The starting design was a 70-residue minibinder, modelled with a strand and a helix lying against a glucose-6-phosphate isomerase family protein from Methanomicrobiaceae. All structures and binding outcomes here were predictions, with no measured affinities behind them.

Target: MHCVLANPDQSGDTPLYFMYRDLAFTAEDRAYLNEQSLRFDITVIPPGTVRGEYVKTKGHYHPLSPSGIGYPELYQVLAGEALYLLQRSDLRDVVAFMAKAGEFVLIPPGYGHVTINPGMETLVMANLISAGFASEYTFYKQMQGGAYYLMEVGGWVRNPAVPPIKGDPCGGGA

Starting design: DIKIYISEGFIIVFKFEENRKLSLKELIELFDLLSEQYDKLEKAFRKNGKISESDIEEVKEKLEKFSKKN

Structure prediction before any mutation:
């Protein structure tokens, strides 16, 4: 978690956010998930910053299937506001956009994503994802995050460990 | 209200007109619907080099029909 921050100070042992994976609240819900080979997760991201950077998830990519097909992911924002920062695996595209409580987001295959809480309220979101693969965190760990950090003062800041991206570093998303 | 961000890929963001709480089964059905629509948009883009207004309207119509189911 701290390994993806702009300033990964080890003094912060408190969890930055909470992720509850592979949830099912009833046996019927478990049966639906199993039938479709899906997992249902809930993520809770408190508001605030760590050394000036807004709290965010670790970030991950989805692997390709053996046939080369990528996997999408569906998010539902349940409370607060989510800022999704997506980057293509080949780093030719970076897109940022907001989703608020009540909104749904389909994350396309081939993009890694980080969820940032830039607001003053706790962000709660749910997601559905295929159970047939493991998320790949290696890029984000090795590069100390994604292509950009979002600072409370100064806004978007390039991560110098990530190669420069052609075109608009922050797509035209709202 | 549906927003589709078109860059090197397609990002679909939407909210139902009525604030609905979905059961897990309904959320799974929504995921299947959206995944199917994404695949259609992707294929249309590969074939034609662009996404038409009618392609977007089809997604919108499918989501509206989904919203009206209970």
């Amino acid at each position: 978690m701290h390994c993806v921050l702009a300033n990964p100070d080890q003094s912060g042992d408190t969890p930055l956010y909470f992720m509850y994976r592979d949830l099912a609240f009833t046996a019927e819900d478990r049966a639906y998930l199993n039938e479709q080979s899906l997992r249902f997760d809930i993520t809770v991201i408190p508001p605030g910053t760590v050394r000036g950077e807004y709290v965010k998830t670790k970030g991950h990519y989805h692997p390709l299937s053996p046939s080369g097909i990528g996997y999408p992911e569906l998010y539902q924002v349940l409370a607060g506001e989510a800022l999704y920062l997506l980057q293509r695996s080949d780093l030719r595209d970076v897109v940022a956009f907001m989703a608020k409580a009540g909104e749904f987001v389909l994350i396309p295959p081939g993009y890694g994503h980080v969820t940032i809480n830039p607001g003053m309220e706790t962000l709660v979101m749910a997601n559905l994802i295929s159970a047939g693969f493991a998320s790949e965190y290696t890029f984000y760990k090795q590069m100390q995050g994604g292509a950009y950090y979002l600072m409370e003062v100064g806004g978007w800041v390039r991560n110098p460990a990530v190669p420069p991206i052609k075109g608009d570093p922050c797509g035209g998303g709202a | 209200d549906i927003k589709i961000y078109i860059s090197e890929g397609f990002i679909i963001v939407f909210k139902f007109e009525e604030n609905r709480k979905l059961s897990l089964k309904e959320l799974i059905e929504l995921f299947d619907l959206l995944s199917e629509q994404y695949d259609k948009l992707e294929k249309a883009f590969r074939k034609n080099g662009k996404i038409s207004e009618s392609d977007i309207e089809e997604v919108k119509e499918k989501l509206e029909k989904f919203s009206k189911k209970n």

The binder's second strand paired with the target's backbone at Phe104 and Leu106, while the preceding loop reached target Arg88, Asp93 and Tyr111. Its first helix covered a hydrophobic patch including target Leu38, Phe40, Leu74 and Leu128. Each mutant was built on and compared with the best design so far, called the reference.

K15S/L24M was predicted to be advantageous and became the reference. On the strand, Ser15 kept lysine's contact with target Glu103 but lost Gly102, and binder Lys3 gained a salt bridge to Glu103. On the helix, Met24 met the same target residues as leucine: Asp29, Leu33 and Phe40. The flexible methionine may have fitted better, but neither mutation was tested alone.

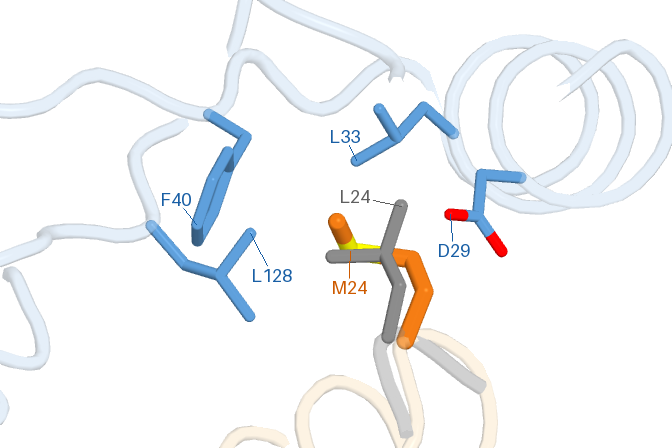
L24M beside target Asp29, Leu33 and Phe40, with the old side chain gray, the new one orange and the target blue. Each close-up shows one of several predicted models, with close polar atoms joined by dashes; a bond that most other predictions lack is treated as absent in the text.

For F16L/F31Y, the prediction was a damaging effect. Loop residue Leu16 still touched target Phe104. Helix residue Tyr31 made a hydrogen bond to the backbone of target Pro72 but lost phenylalanine's packing against Glu73 and Leu106. A hydroxyl may suit this largely nonpolar site poorly, though the smaller residue at 16 could also have contributed.

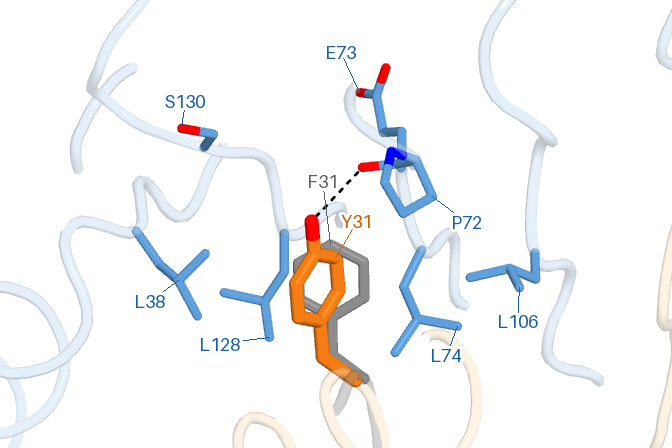
F31Y among target Leu38, Pro72, Leu74 and Leu128.

I12A/F14K was predicted to be severely damaging. Binder Ile12 and Phe14 had formed backbone hydrogen bonds with target Leu106 and Phe104, and neither replacement held a steady contact. Swapping hydrophobic, strand-favoring residues for alanine and a charged lysine probably undermined the pairing.

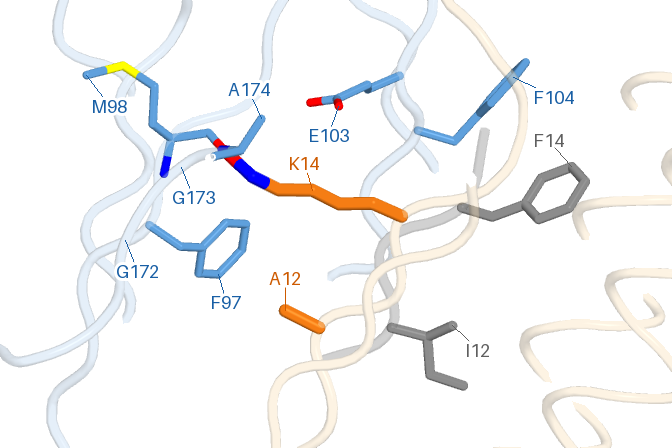
I12A/F14K, with target Phe97, Glu103 and Phe104.

I12F/Y38V came out as damaging in the prediction. Phe12 preserved the strand's bond to target Leu106 and packed against it. On the helix, Val38 retained Leu106 but lost tyrosine's contacts with target Pro108 and Pro109. Aromatic rings stack well on prolines, making that loss a plausible cause.

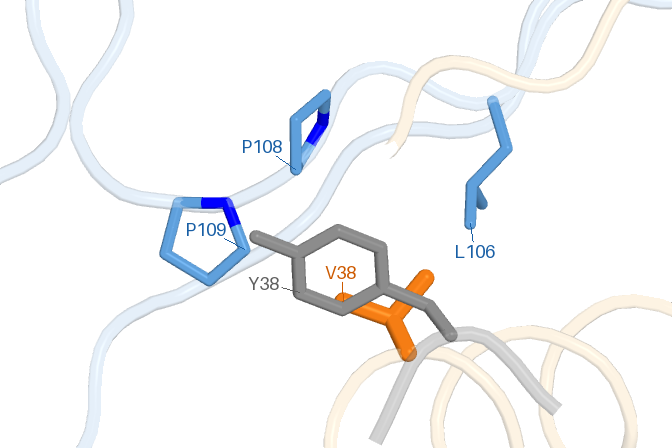
Y38V near target Leu106, Pro108 and Pro109.

S35V was predicted to be advantageous and was carried forward. Serine at this helix position had only grazed target Pro72 and Leu106, whereas valine packed against Pro72. A small nonpolar group presumably complemented the proline ring better than a hydroxyl.

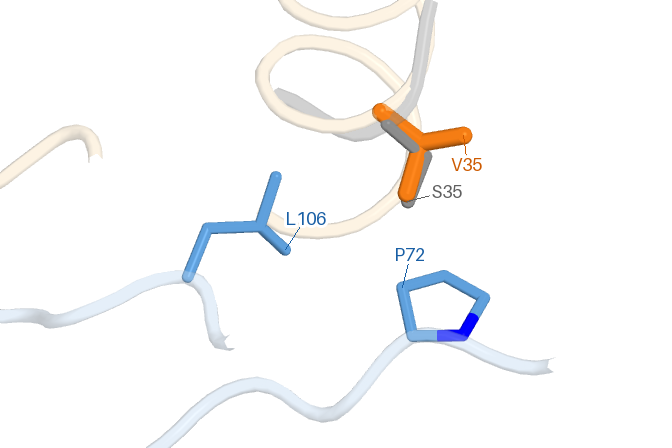
S35V beside target Pro72 and Leu106.

A strongly damaging effect was predicted for F10L. Strand residue Phe10 had hardly touched target Pro108, and leucine only brushed Pro108 and Leu106. Elsewhere, binder Lys3 lost its salt bridge and Leu27 lost target Leu74. The direct contacts did not explain so large an effect.

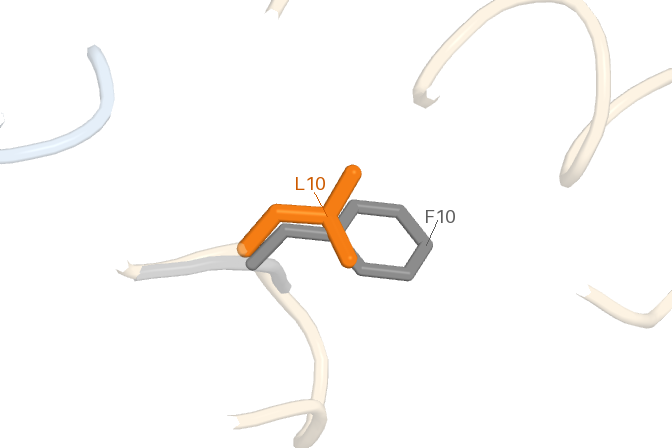
F10L, with no target residue close enough to draw.

D32S was predicted to be tolerated, leaving the reference unchanged. The helix's aspartate had only skimmed target Gln36 and serine made no lasting contact, so there seemed little to lose.

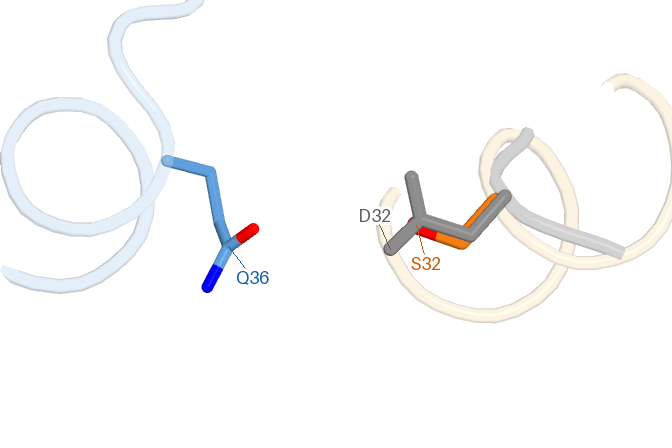
D32S near target Gln36.

L27Y was severely damaging, according to the prediction. Tyrosine at this helix position kept target Phe40, Leu74 and Leu128 but lost Phe104, and binder Phe31 lost target Leu106. The hydrophobic site probably accommodated a larger, hydroxyl-bearing ring badly.

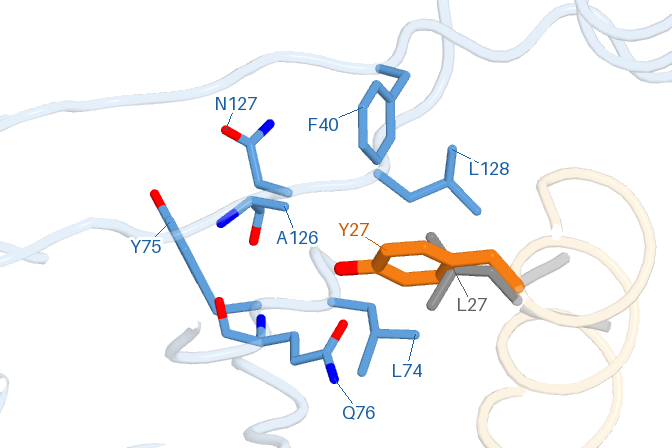
L27Y among target Phe40, Leu74 and Leu128.

F10G/F31Y was predicted to be damaging. Gly10 had no steady target contact, and Tyr31 again bonded to the backbone of target Pro72 while losing Glu73 and Leu106. The binder shifted, with its Phe14 now pairing with target Leu106 and its Glu8 leaving target Asp93. Glycine may have loosened the strand, but the two effects could not be separated.

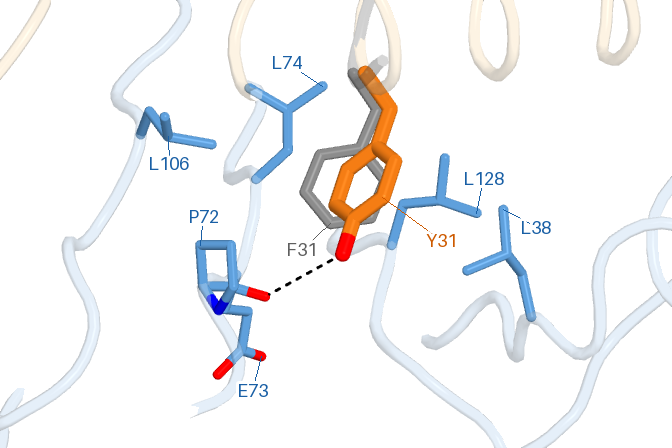
F31Y with target Leu38, Pro72, Leu74 and Leu128.

The prediction for K3Q/L34P was strongly damaging. Gln3, on the first strand, gave up lysine's salt bridge to target Glu103. Pro34 still touched target Leu106, but binder Leu27 lost target Phe40, Leu74 and Phe104. Proline cannot donate a backbone hydrogen bond and likely distorted the helix.

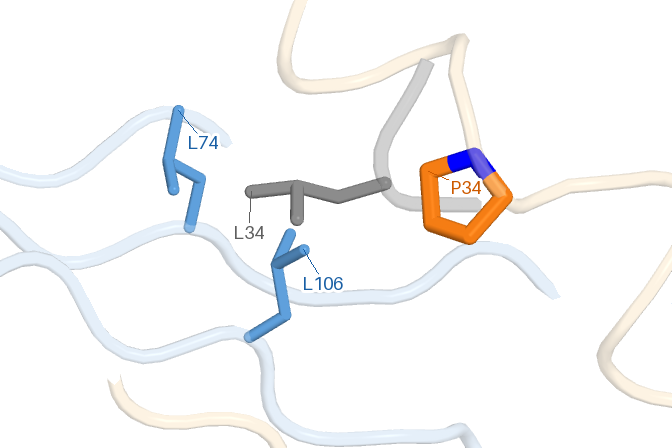
L34P beside target Leu74 and Leu106.

K25R/L30F was predicted to be damaging. Both helix positions kept their partners, Arg25 against target Tyr32 and Phe30 against target Phe104, so the contacts offered no explanation.

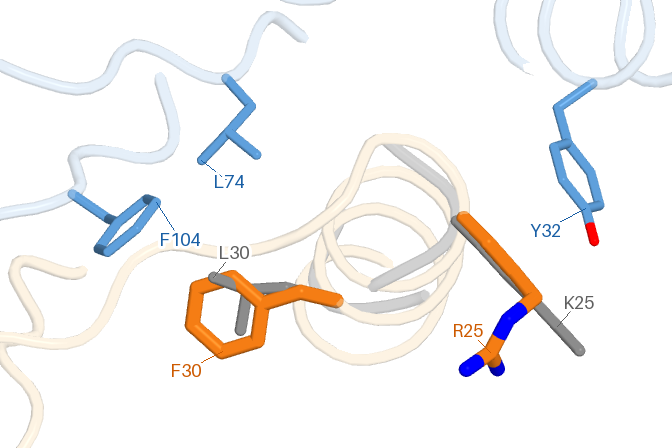
K25R/L30F, with target Tyr32, Leu74 and Phe104.

I11A had a damaging predicted effect. The strand's isoleucine had packed against target Leu86, Val95, Phe97 and Pro108, and alanine reached only Phe97. A methyl group was apparently too small to fill this hydrophobic site.

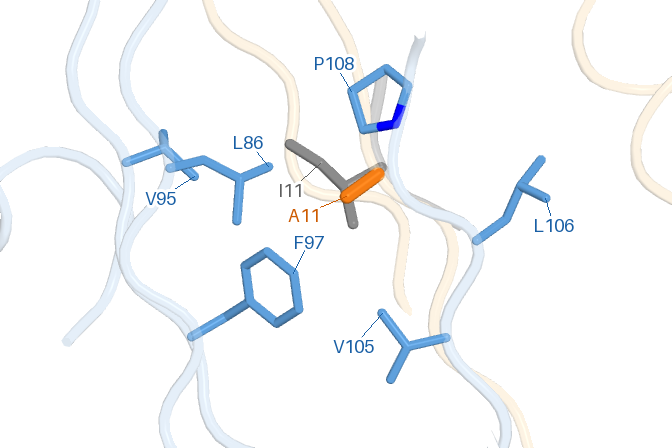
I11A among target Leu86, Val95, Phe97 and Pro108.

F14L/M24L was predicted to be damaging. Leucine at 24 touched the same target residues as methionine, but the strand changed register: Leu14 paired with target Leu106 instead of Phe104, which binder Phe16 took over. Binder Ile11 also lost target Val95 and Phe97. Phenylalanine at 14 may therefore have helped align the strand.

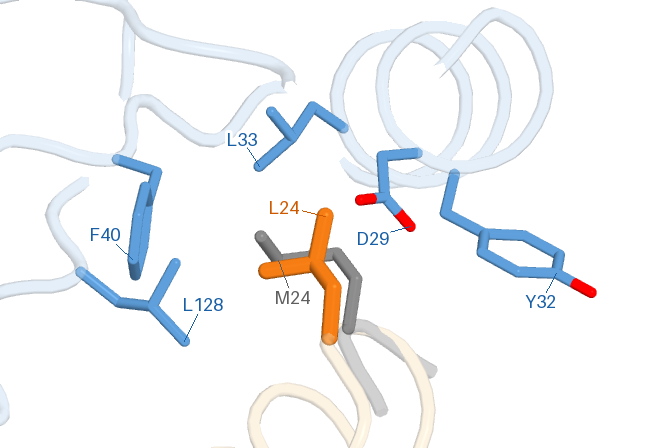
M24L beside target Asp29, Leu33 and Phe40.

E8D was tolerated in the prediction and was not kept. The shorter loop residue retained its backbone hydrogen bond to target Asp93 and formed a salt bridge with target Arg88. It also brought its negative charge close to Asp93, perhaps cancelling the gain.

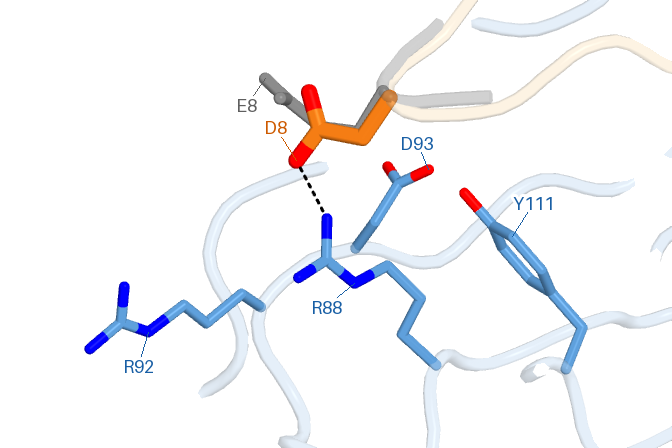
E8D near target Arg88 and Asp93.

V13R was predicted to be tolerated, and the reference stood. Arginine on the strand kept valine's packing against target Phe97 and Val105 but lost Glu103. Its long aliphatic stem may have substituted for valine, with contacts gained and lost elsewhere roughly balancing.

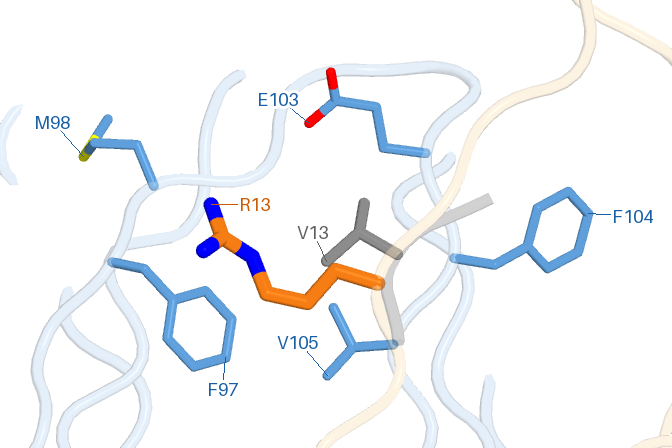
V13R with target Phe97, Glu103 and Val105.

For F14H/D32I, a severely damaging effect was predicted. His14 kept the backbone bond to target Phe104, and Ile32 packed against target Gln36, which aspartate had scarcely reached. These contacts did not account for the decline, although a more polar ring at 14 may have been unfavorable.

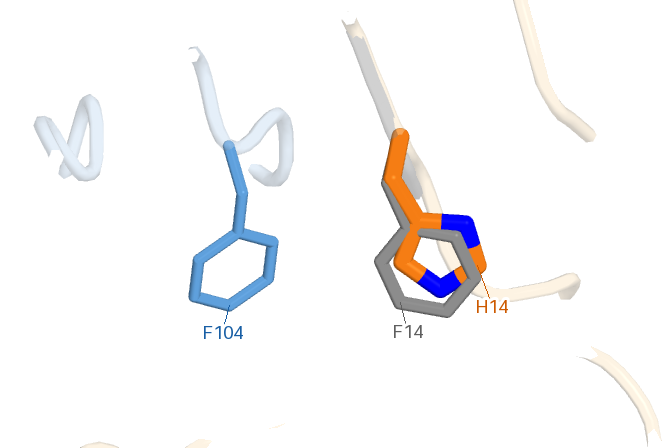
F14H beside target Phe104.

G9R/V13K was predicted to be advantageous and became the reference. In the loop, Arg9 traded glycine's backbone bond to target Tyr111 for a salt bridge with Asp93 and packing against Val95 and Tyr111. Lys13 left target Phe97, kept Glu103 and Val105, and added Ala99 and a hydrogen bond to the Met98 backbone. Binder Lys3 lost its salt bridge, and Ser7 its bond to target Asp93. Positive charges plausibly suited this acidic stretch, though neither mutation could be credited separately.

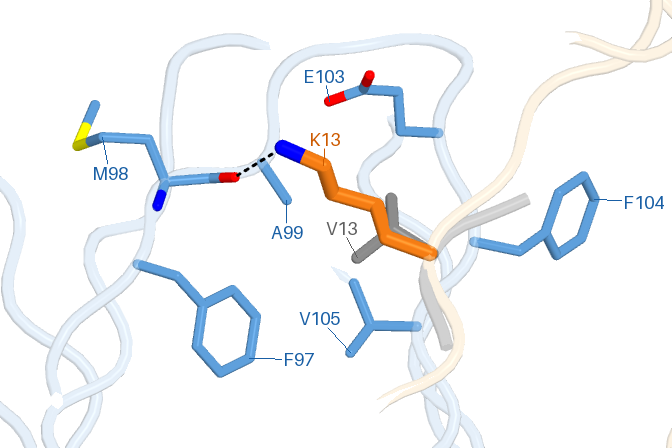
V13K with target Met98, Ala99, Glu103 and Val105.

The best design overall carried G9R/V13K/K15S/L24M/S35V. It was predicted to be far better than the start, with a confidently modelled interface.

Final design: DIKIYISERFIIKFSFEENRKLSMKELIELFDLLVEQYDKLEKAFRKNGKISESDIEEVKEKLEKFSKKN

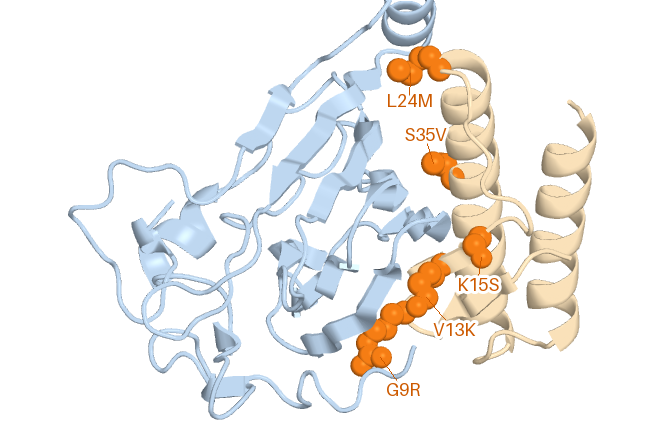
The final complex, with the target pale blue, the binder pale orange and the side chains that differ from the start as orange spheres.

Overall, the predictions favored a strand paired with target Phe104 and Leu106, with isoleucine at binder position 12, phenylalanine at 14 and a sizeable hydrophobic residue at 11. They also favored an unbroken helix with leucine at 27 and 34 and phenylalanine at 31 over the hydrophobic patch, valine at 35 against target Pro72, and tyrosine at 38 against target Pro108 and Pro109. Arg9 with Lys13, and Ser15 with Met24, were supported as pairs. Shrinking Ile11, placing tyrosine at 27 and replacing Phe10 with leucine were each disfavored alone. Tyrosine at 31, proline at 34 and replacements for Phe14 also appeared best avoided, although they were tested only alongside other mutations.